# Mutating a nanobody against a tail assembly chaperone

The target is a tail assembly chaperone, or possibly one domain of it, and the binder is a nanobody of 125 residues. All structures and outcomes here come from computation, not from experiment.

Target sequence: MPTGSMKISALDRLKKAANLSPVKKTVKLSNGDELEFYRTPLTMAERERAQKPAGDDVNAFALQLLVQKAMDENGQRLFQAGQIAELKNEVRDADLQALMLAVISEDSEEDVDVKN

Starting nanobody: QVQLVESGGGSVQAGGSLRLSCAASGSIVFIEIVGWFRQAPGKEREGVAALRRVDGKTYYADSVKGRFTVSLDNAKNTVYLQMNSLKPEDTALYYCAAKDVFSPGRFSPGGPDYWGQGTQVTVSA

A model of the two together, with the target as the first chain:
Amino acid sequence: MPTGSMKISALDRLKKAANLSPVKKTVKLSNGDELEFYRTPLTMAERERAQKPAGDDVNAFALQLLVQKAMDENGQRLFQAGQIAELKNEVRDADLQALMLAVISEDSEEDVDVKN
Amino acid sequence: QVQLVESGGGSVQAGGSLRLSCAASGSIVFIEIVGWFRQAPGKEREGVAALRRVDGKTYYADSVKGRFTVSLDNAKNTVYLQMNSLKPEDTALYYCAAKDVFSPGRFSPGGPDYWGQGTQVTVSA
Repeated sequence: MPTGSMKISALDRLKKAANLSPVKKTVKLSNGDELEFYRTPLTMAERERAQKPAGDDVNAFALQLLVQKAMDENGQRLFQAGQIAELKNEVRDADLQALMLAVISEDSEEDVDVKN
Repeated sequence: QVQLVESGGGSVQAGGSLRLSCAASGSIVFIEIVGWFRQAPGKEREGVAALRRVDGKTYYADSVKGRFTVSLDNAKNTVYLQMNSLKPEDTALYYCAAKDVFSPGRFSPGGPDYWGQGTQVTVSA
């Protein structure tokens, strides 16, 4: 840099790449209705927060991610931690699975390559 | 954590049909892409068909498009490959494969986290 100006730090470059703005997700439920929600891309802190109450239980971890990260259009949580038992016992497994996967999925055509 | 078991392979005459099955068990909640690869003797493993679980979108290699259909039965955790209008060049060992949402990379020969042991498909002229 010819005049001693500061370079953009690696951290600044990582923050720019992260694009942590909310992303709209739509899940088609087993009765044909659609459920829309918003979530931000996953951070390490969020992964740790969801993992801690779940221990080694993969399904418990997925439920924690759902209740902690699924938001409405106003940024309010769709689910509360106290509703986990209701989600497990009163929602169809297929619908719960679809919601849990949608919270984490990064939809990109570039992620699938059926060619070599 | 995830086991994949293929079945349905066999021998068939050209023009015939086969349906492959892949039963998935274990901690499948984070499997985002599931599909089929094949490898003929002396050739590299190649992608055949894939299904994205979040929305059911399907993808096919050009060589099988219109002849093969990948589908998923969520109640049985089973992925199918319906193979119609089979040709001798479809002869290969067919593998079921699955990619976890947390794994980096693409659904390509080196990408999936889980693989079945393969099932042989032989198409005679």

Residues are numbered sequentially along each chain, not by an antibody scheme.

In the starting model, Phe30 of CDR1 rests on the target's helical residues Val58, Phe61, Ala62 and Leu65. Val101 and Phe102 of CDR3 meet target Ile104, while Val54 of CDR2 lies against target Leu101 and Ala102. The nanobody also holds the target's acidic C-terminal tail: its Arg106 forms a salt bridge with target Asp113, and its Phe107 makes backbone hydrogen bonds with target Asp111 and Asp113.

Each variant is built on and compared with the baseline, the best design so far.

## E32D, R52L and Y59V

Put simply, E32D, R52L and Y59V are predicted to make this binder stick more tightly.

In CDR1, Glu32 only grazes target Leu101, whereas the shorter Asp32 hydrogen-bonds to target Ser105, despite lying near the like-charged target Asp107. Binder Lys99 gains a salt bridge to that aspartate, which may offset the repulsion. In CDR2, Leu52 settles against target Ser108 and Glu109, which arginine hardly reached. Val59 keeps the tyrosine's contacts with target Val112 and Val114 and adds Glu109. The credit cannot be divided, and all three mutations enter the baseline.

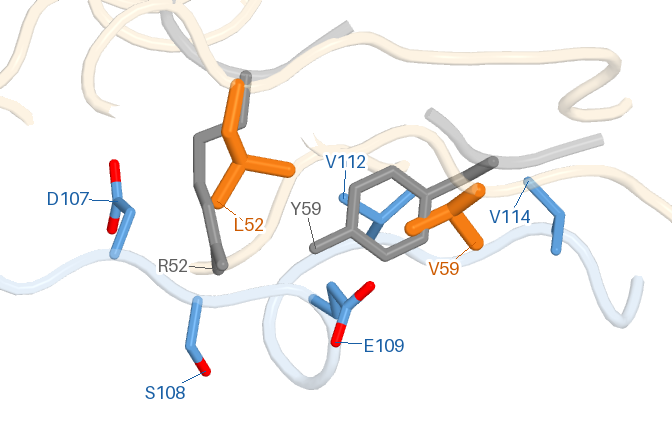
Y59V and R52L beside target Asp107, Ser108, Glu109, Val112 and Val114, with old side chains gray, new ones orange and target residues blue. Here and below, any dashes link polar atoms that lie close in one sampled model; only those that persist from model to model count as bonds in the text.

## V29L and L52R

Owing to V29L and L52R, the modelled complex weakens sharply.

No reliable binding arrangement emerges. Leucine may crowd the spot where binder Val29 meets target Val58 and Ala62, while restoring Arg52 may forfeit the leucine's fit against target Ser108 and Glu109. The baseline stays.

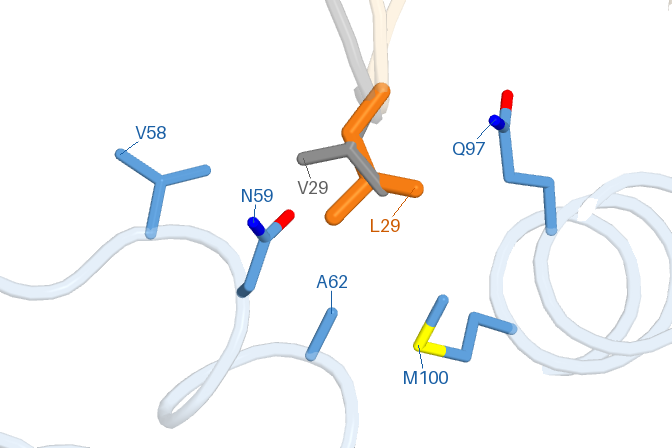
V29L near target Val58, Asn59, Ala62, Gln97 and Met100.

## T58K and F102Y

The predicted effect of T58K and F102Y on affinity is strongly detrimental.

The nanobody cannot be placed with confidence. Binder Thr58 hardly contacts target Glu109, but Phe102 nestles among target Leu42, Arg47, Phe61 and Ile104. A tyrosine hydroxyl could be costly in these largely nonpolar surroundings, though the lysine may also be responsible. Neither is kept.

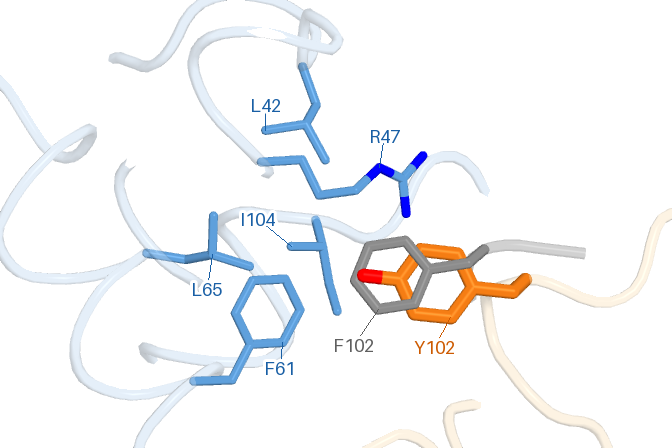
F102Y among target Leu42, Arg47, Phe61, Leu65 and Ile104.

## S27M and D32I

For the S27M and D32I variant, the computed verdict is highly detrimental.

Its position on the target is uncertain. Binder Ser27 only skims target Val58, so methionine has little contact to replace. Isoleucine cannot supply Asp32's side-chain hydrogen bond to target Ser105, a plausible cost. Both are discarded.

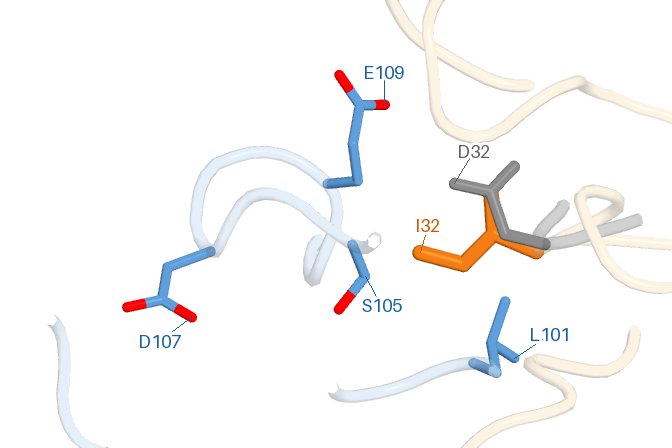
D32I near target Leu101, Ser105, Asp107 and Glu109.

## A50G and L52W

Against the baseline, the predicted binding outcome for A50G and L52W is a loss.

Removing the methyl group of binder Ala50 gives up its contact with target Val112. The bulky Trp52 reaches that valine and still touches target Ser108, but leaves Glu109. Binder Asp62 gains a salt bridge to target Lys115, while Asp32 loses its bond to target Ser105, suggesting a shifted fit. The baseline stands.

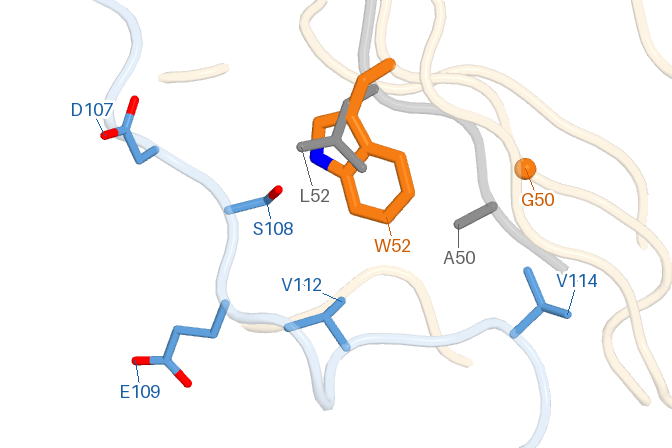
L52W and A50G with target Asp107, Ser108, Glu109, Val112 and Val114.

## F30L and F107Y

Put simply, F30L and F107Y are expected to make the nanobody stick far less tightly.

Binder Leu30 keeps target Val58 and finds Ile104, but no longer covers Phe61, Ala62 and Leu65. In CDR3, Tyr107 merely brushes target Asp111, losing the phenylalanine's backbone hydrogen bonds and its contact with target Val112. The grips on helix and tail both appear looser, and neither mutation is retained.

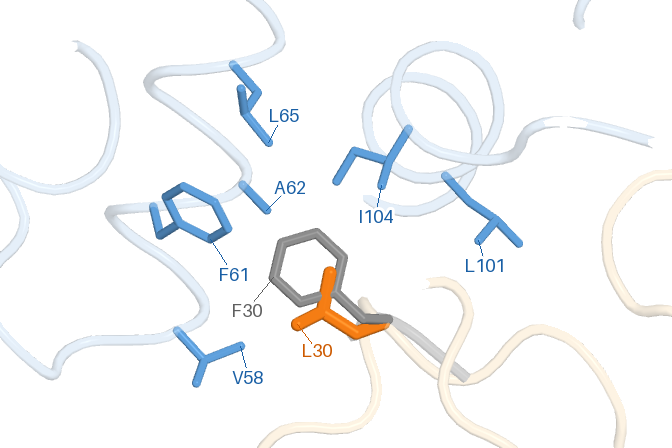
F30L beside target Val58, Phe61, Ala62, Leu65, Leu101 and Ile104.

## V29S and T58N

With V29S and T58N, the modelled complex strengthens greatly.

The new side chains' own contacts do not explain this. Binder Ser29 gives up the valine's hold on target Val58 and Ala62 and only grazes Gln97 and Leu101. Binder Asn58, like the threonine, hardly touches target Glu109.

Nearby, binder Phe30 trades target Phe61 and Leu65 for Asn59 and Met100, Val101 gains target Leu101, and Phe102 leaves target Arg47. A smaller residue at 29 may let the loops settle differently, but neither mutation is tested alone. Both join the baseline.

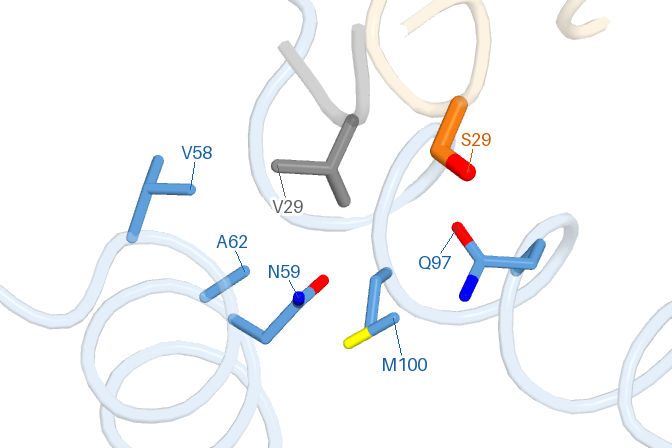
V29S near target Val58, Asn59, Ala62, Gln97 and Met100.

## D32T and V59G

The expected effect of D32T and V59G on affinity is severely detrimental.

Binder Thr32 removes a like-charge pairing and hydrogen-bonds to target Asp107 instead of Ser105. Gly59, however, has no side chain to replace the valine against target Glu109, Val112 and Val114, and binder Ala61 also loses target Val114. Poorer packing on the tail may outweigh any electrostatic relief. The baseline is unchanged.

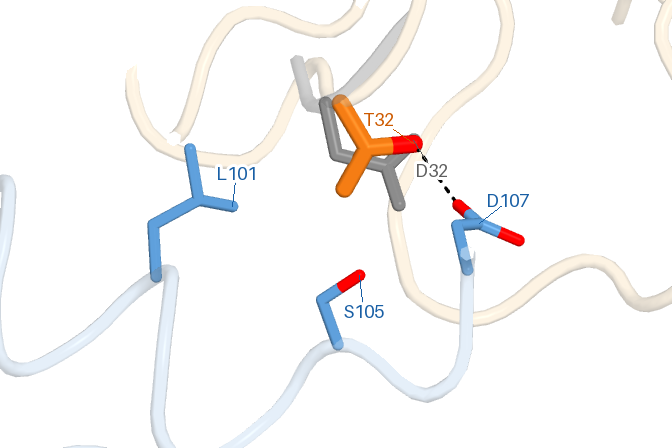
D32T with target Leu101, Ser105 and Asp107.

## D32N and V101D

The variant carrying D32N and V101D is predicted to bind much more weakly.

It has no dependable placement. Asparagine preserves the approximate shape of binder Asp32. Asp101, by contrast, puts a charge where valine meets target Leu101, Ile104 and Ser105, and burying it there would probably be expensive. Both mutations are dropped.

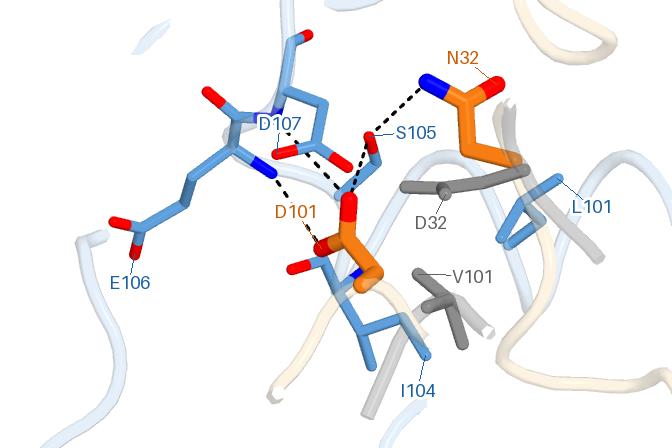
V101D and D32N near target Leu101, Ile104, Ser105, Glu106 and Asp107.

## D32G and V59Y

Relative to the baseline, the computed binding outcome for D32G and V59Y is a large loss.

Binder Gly32 lacks the hydrogen bond to target Ser105. The restored Tyr59 touches target Glu109 and Val112, but binder Ala50, Lys57 and Ala61 lose contacts with the tail, perhaps because the ring holds it away. Neither change is adopted.

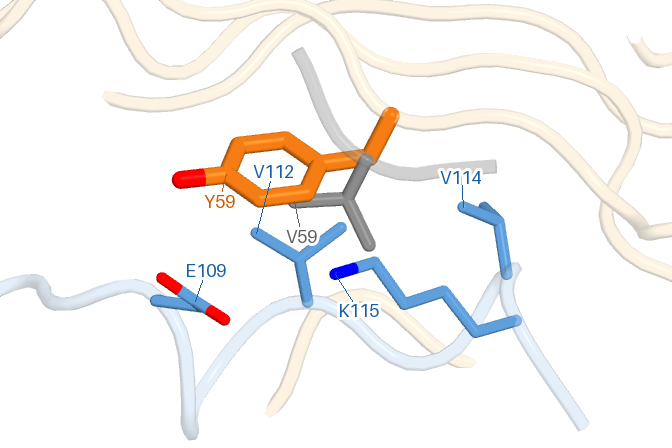
V59Y beside target Glu109, Val112, Val114 and Lys115.

## F107L and S108L

Put simply, F107L and S108L make the binder stick far less tightly in the prediction.

Binder Leu107 still touches target Val112, yet the backbone hydrogen bonds to target Asp111 and Asp113 disappear. Binder Leu108 hardly reaches the Asp113 that serine lay against. Side chains can influence backbone pairing by setting a loop's position, which may be happening here. The baseline holds.

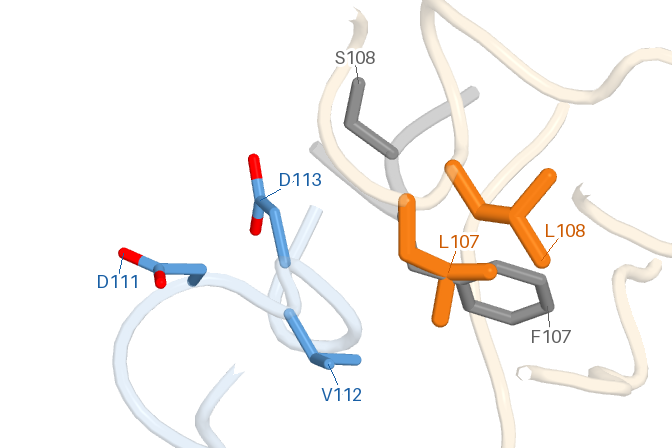
F107L and S108L along target Asp111, Val112 and Asp113.

## V101L, F107R and P109V

Owing to V101L, F107R and P109V, the complex is predicted to weaken drastically.

No trustworthy arrangement is found. Leucine adds bulk where binder Val101 meets the target helix, and losing binder Pro109 may loosen CDR3. Arginine might seem suited to an acidic tail, but the ring it replaces rests on nonpolar target Val112. None is carried forward.

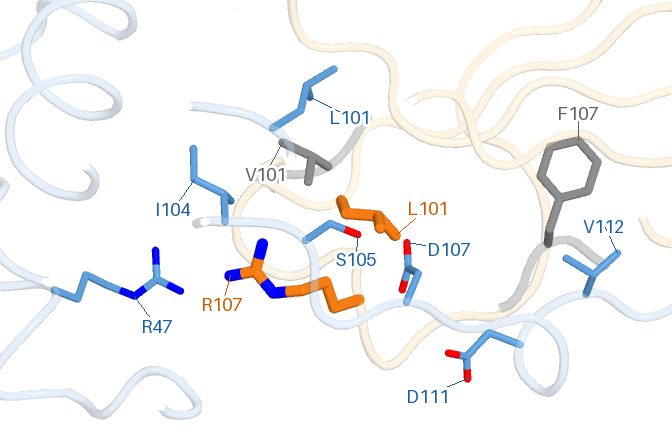
F107R and V101L, laid onto the baseline's pose, with target Arg47, Leu101, Ile104, Ser105, Asp107, Asp111 and Val112.

## D32N and A50L

The modelled effect of D32N and A50L on affinity is strongly detrimental.

The contacts offer little explanation. Binder Asn32 hydrogen-bonds to both target Ser105 and Asp107, and Leu50 adds target Val114 to the alanine's Val112. Binder Val59 does lose target Glu109, so the leucine may displace the tail. More contacts need not mean a better fit, and the baseline remains.

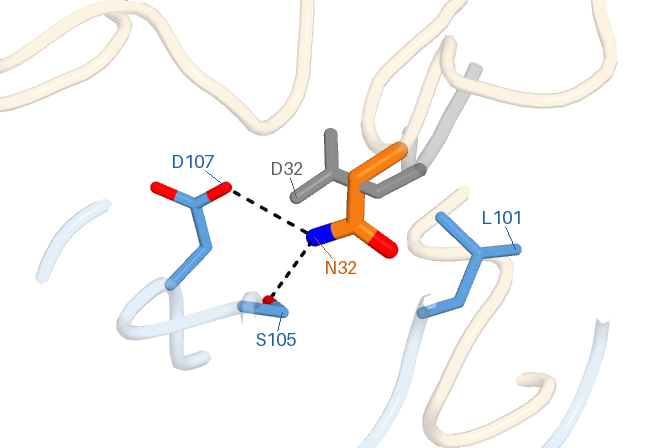
D32N with target Leu101, Ser105 and Asp107.

## L52S, K57N and F107I

For the L52S, K57N and F107I variant, the predicted verdict is very unfavorable.

Binder Ser52 touches target Glu109 instead of Ser108. Asn57 gives up the lysine's positive charge and most of its contact with that glutamate. Binder Ile107 only skims target Asp111, losing both the backbone pairing and target Val112. All three are set aside.

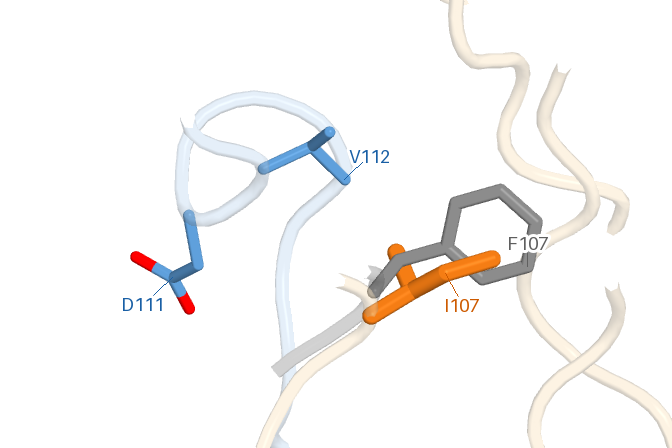
F107I beside target Asp111 and Val112.

## F30A and A50I

Compared with the baseline, the expected binding outcome for F30A and A50I is a heavy loss.

The binding mode is unresolved. Alanine removes the binder ring that covers target Val58, Asn59, Ala62 and Met100, while the branched Ile50 may crowd target Val112. Either could account for the result, and neither is kept.

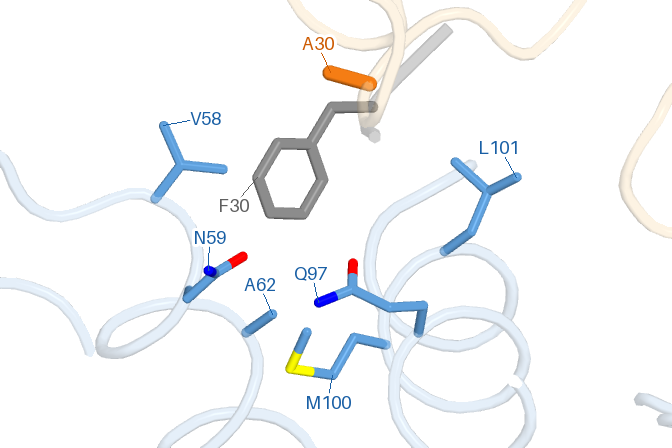
F30A near target Val58, Asn59, Ala62, Gln97, Met100 and Leu101.

## R53V and P112V

Put simply, R53V and P112V are predicted to tighten binding.

In CDR2, Arg53 only brushes target Leu101, whereas the compact, nonpolar Val53 sits against it. Binder position 112, in CDR3, has no lasting target contact as proline or valine, so any contribution is probably indirect. Binder Asp32 also gains target Leu101, and binder Asp62 and Arg106 add hydrogen bonds to the tail's backbone, although Phe30 loses target Met100. Both mutations enter the baseline.

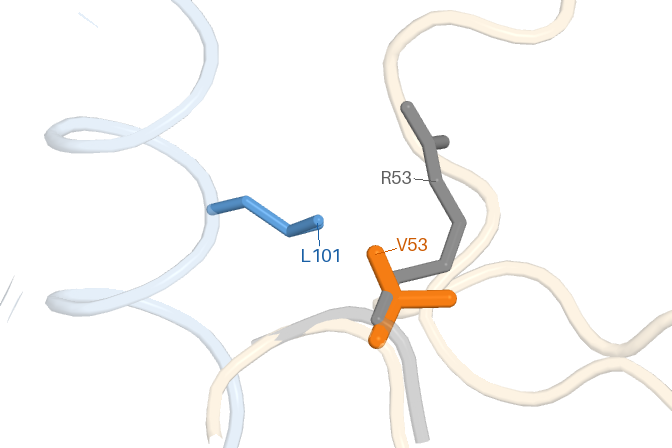
R53V beside target Leu101.

## V59A and S108G

With V59A and S108G, the computed complex weakens substantially.

Binder Ala59 keeps target Val112 but falls short of Glu109, and binder Gly108 loses the serine's contact with target Asp113. Binder Asp62 also releases target Lys115 and Asn116. The smaller residues seem to support the tail less well, so the baseline stays.

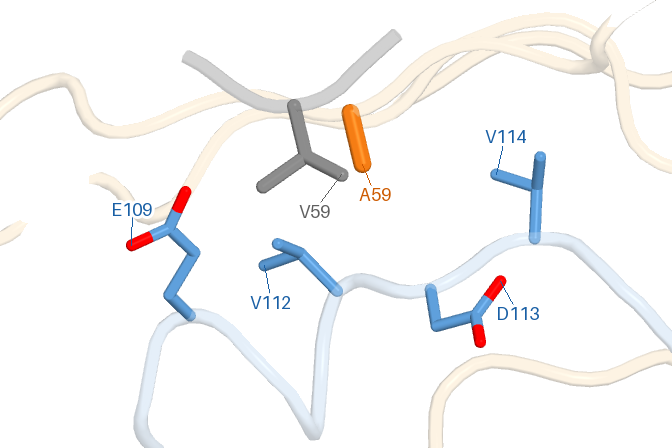
V59A with target Glu109, Val112, Asp113 and Val114.

## I33N, L52M and V101Y

The predicted effect of I33N, L52M and V101Y on affinity is strongly detrimental.

No convincing complex forms in the model. Binder Ile33, which lies against target Asp107, becomes polar, and Leu52 becomes more flexible. Tyrosine may be too large for binder Val101's place against target Leu101, Ile104 and Ser105. These mutations are not kept.

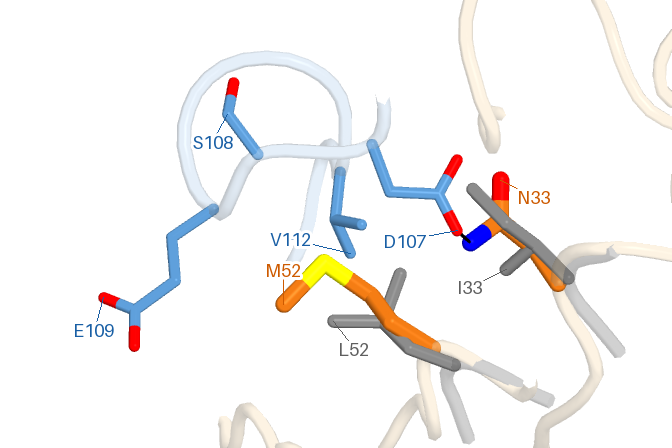
L52M and I33N near target Asp107, Ser108, Glu109 and Val112.

## The final design

The best design carries V29S, E32D, R52L, R53V, T58N, Y59V and P112V. Its interface is modelled with confidence, and it is predicted to bind far better than the starting nanobody.

Final sequence: QVQLVESGGGSVQAGGSLRLSCAASGSISFIDIVGWFRQAPGKEREGVAALLVVDGKNVYADSVKGRFTVSLDNAKNTVYLQMNSLKPEDTALYYCAAKDVFSPGRFSPGGVDYWGQGTQVTVSA

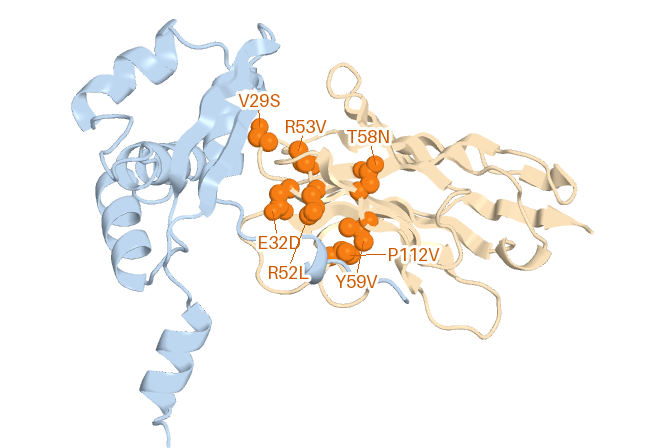
The whole final complex, with the target pale blue, the binder pale orange and side chains that differ from the start as orange spheres.

## What this target wants

Because mutations come in groups, preferences at single positions are inferences.

On the target's helices, the predictions favor nonpolar cover: binder Phe30 and Phe102 around target Val58, Phe61 and Ala62, and compact valines at binder positions 53, 54 and 101 around target Leu101. Serine at binder position 29 is favored together with Asn58, although neither makes much contact.

Where the target's tail begins, they favor binder Asp32 bonded to target Ser105, with binder Ile33 and Lys99 meeting target Asp107. Along the tail, they favor closely sized side chains at binder Ala50, Leu52 and Val59, a positive Arg106 for target Asp113, and Phe107 with its backbone paired to the target's.

The predictions disfavor variants that replace the binder's phenylalanines at 30, 102 or 107, add charge or bulk at 101, or resize Ala50 or Val59. Simply removing the negative charge at binder position 32 brings no predicted gain in any combination tried.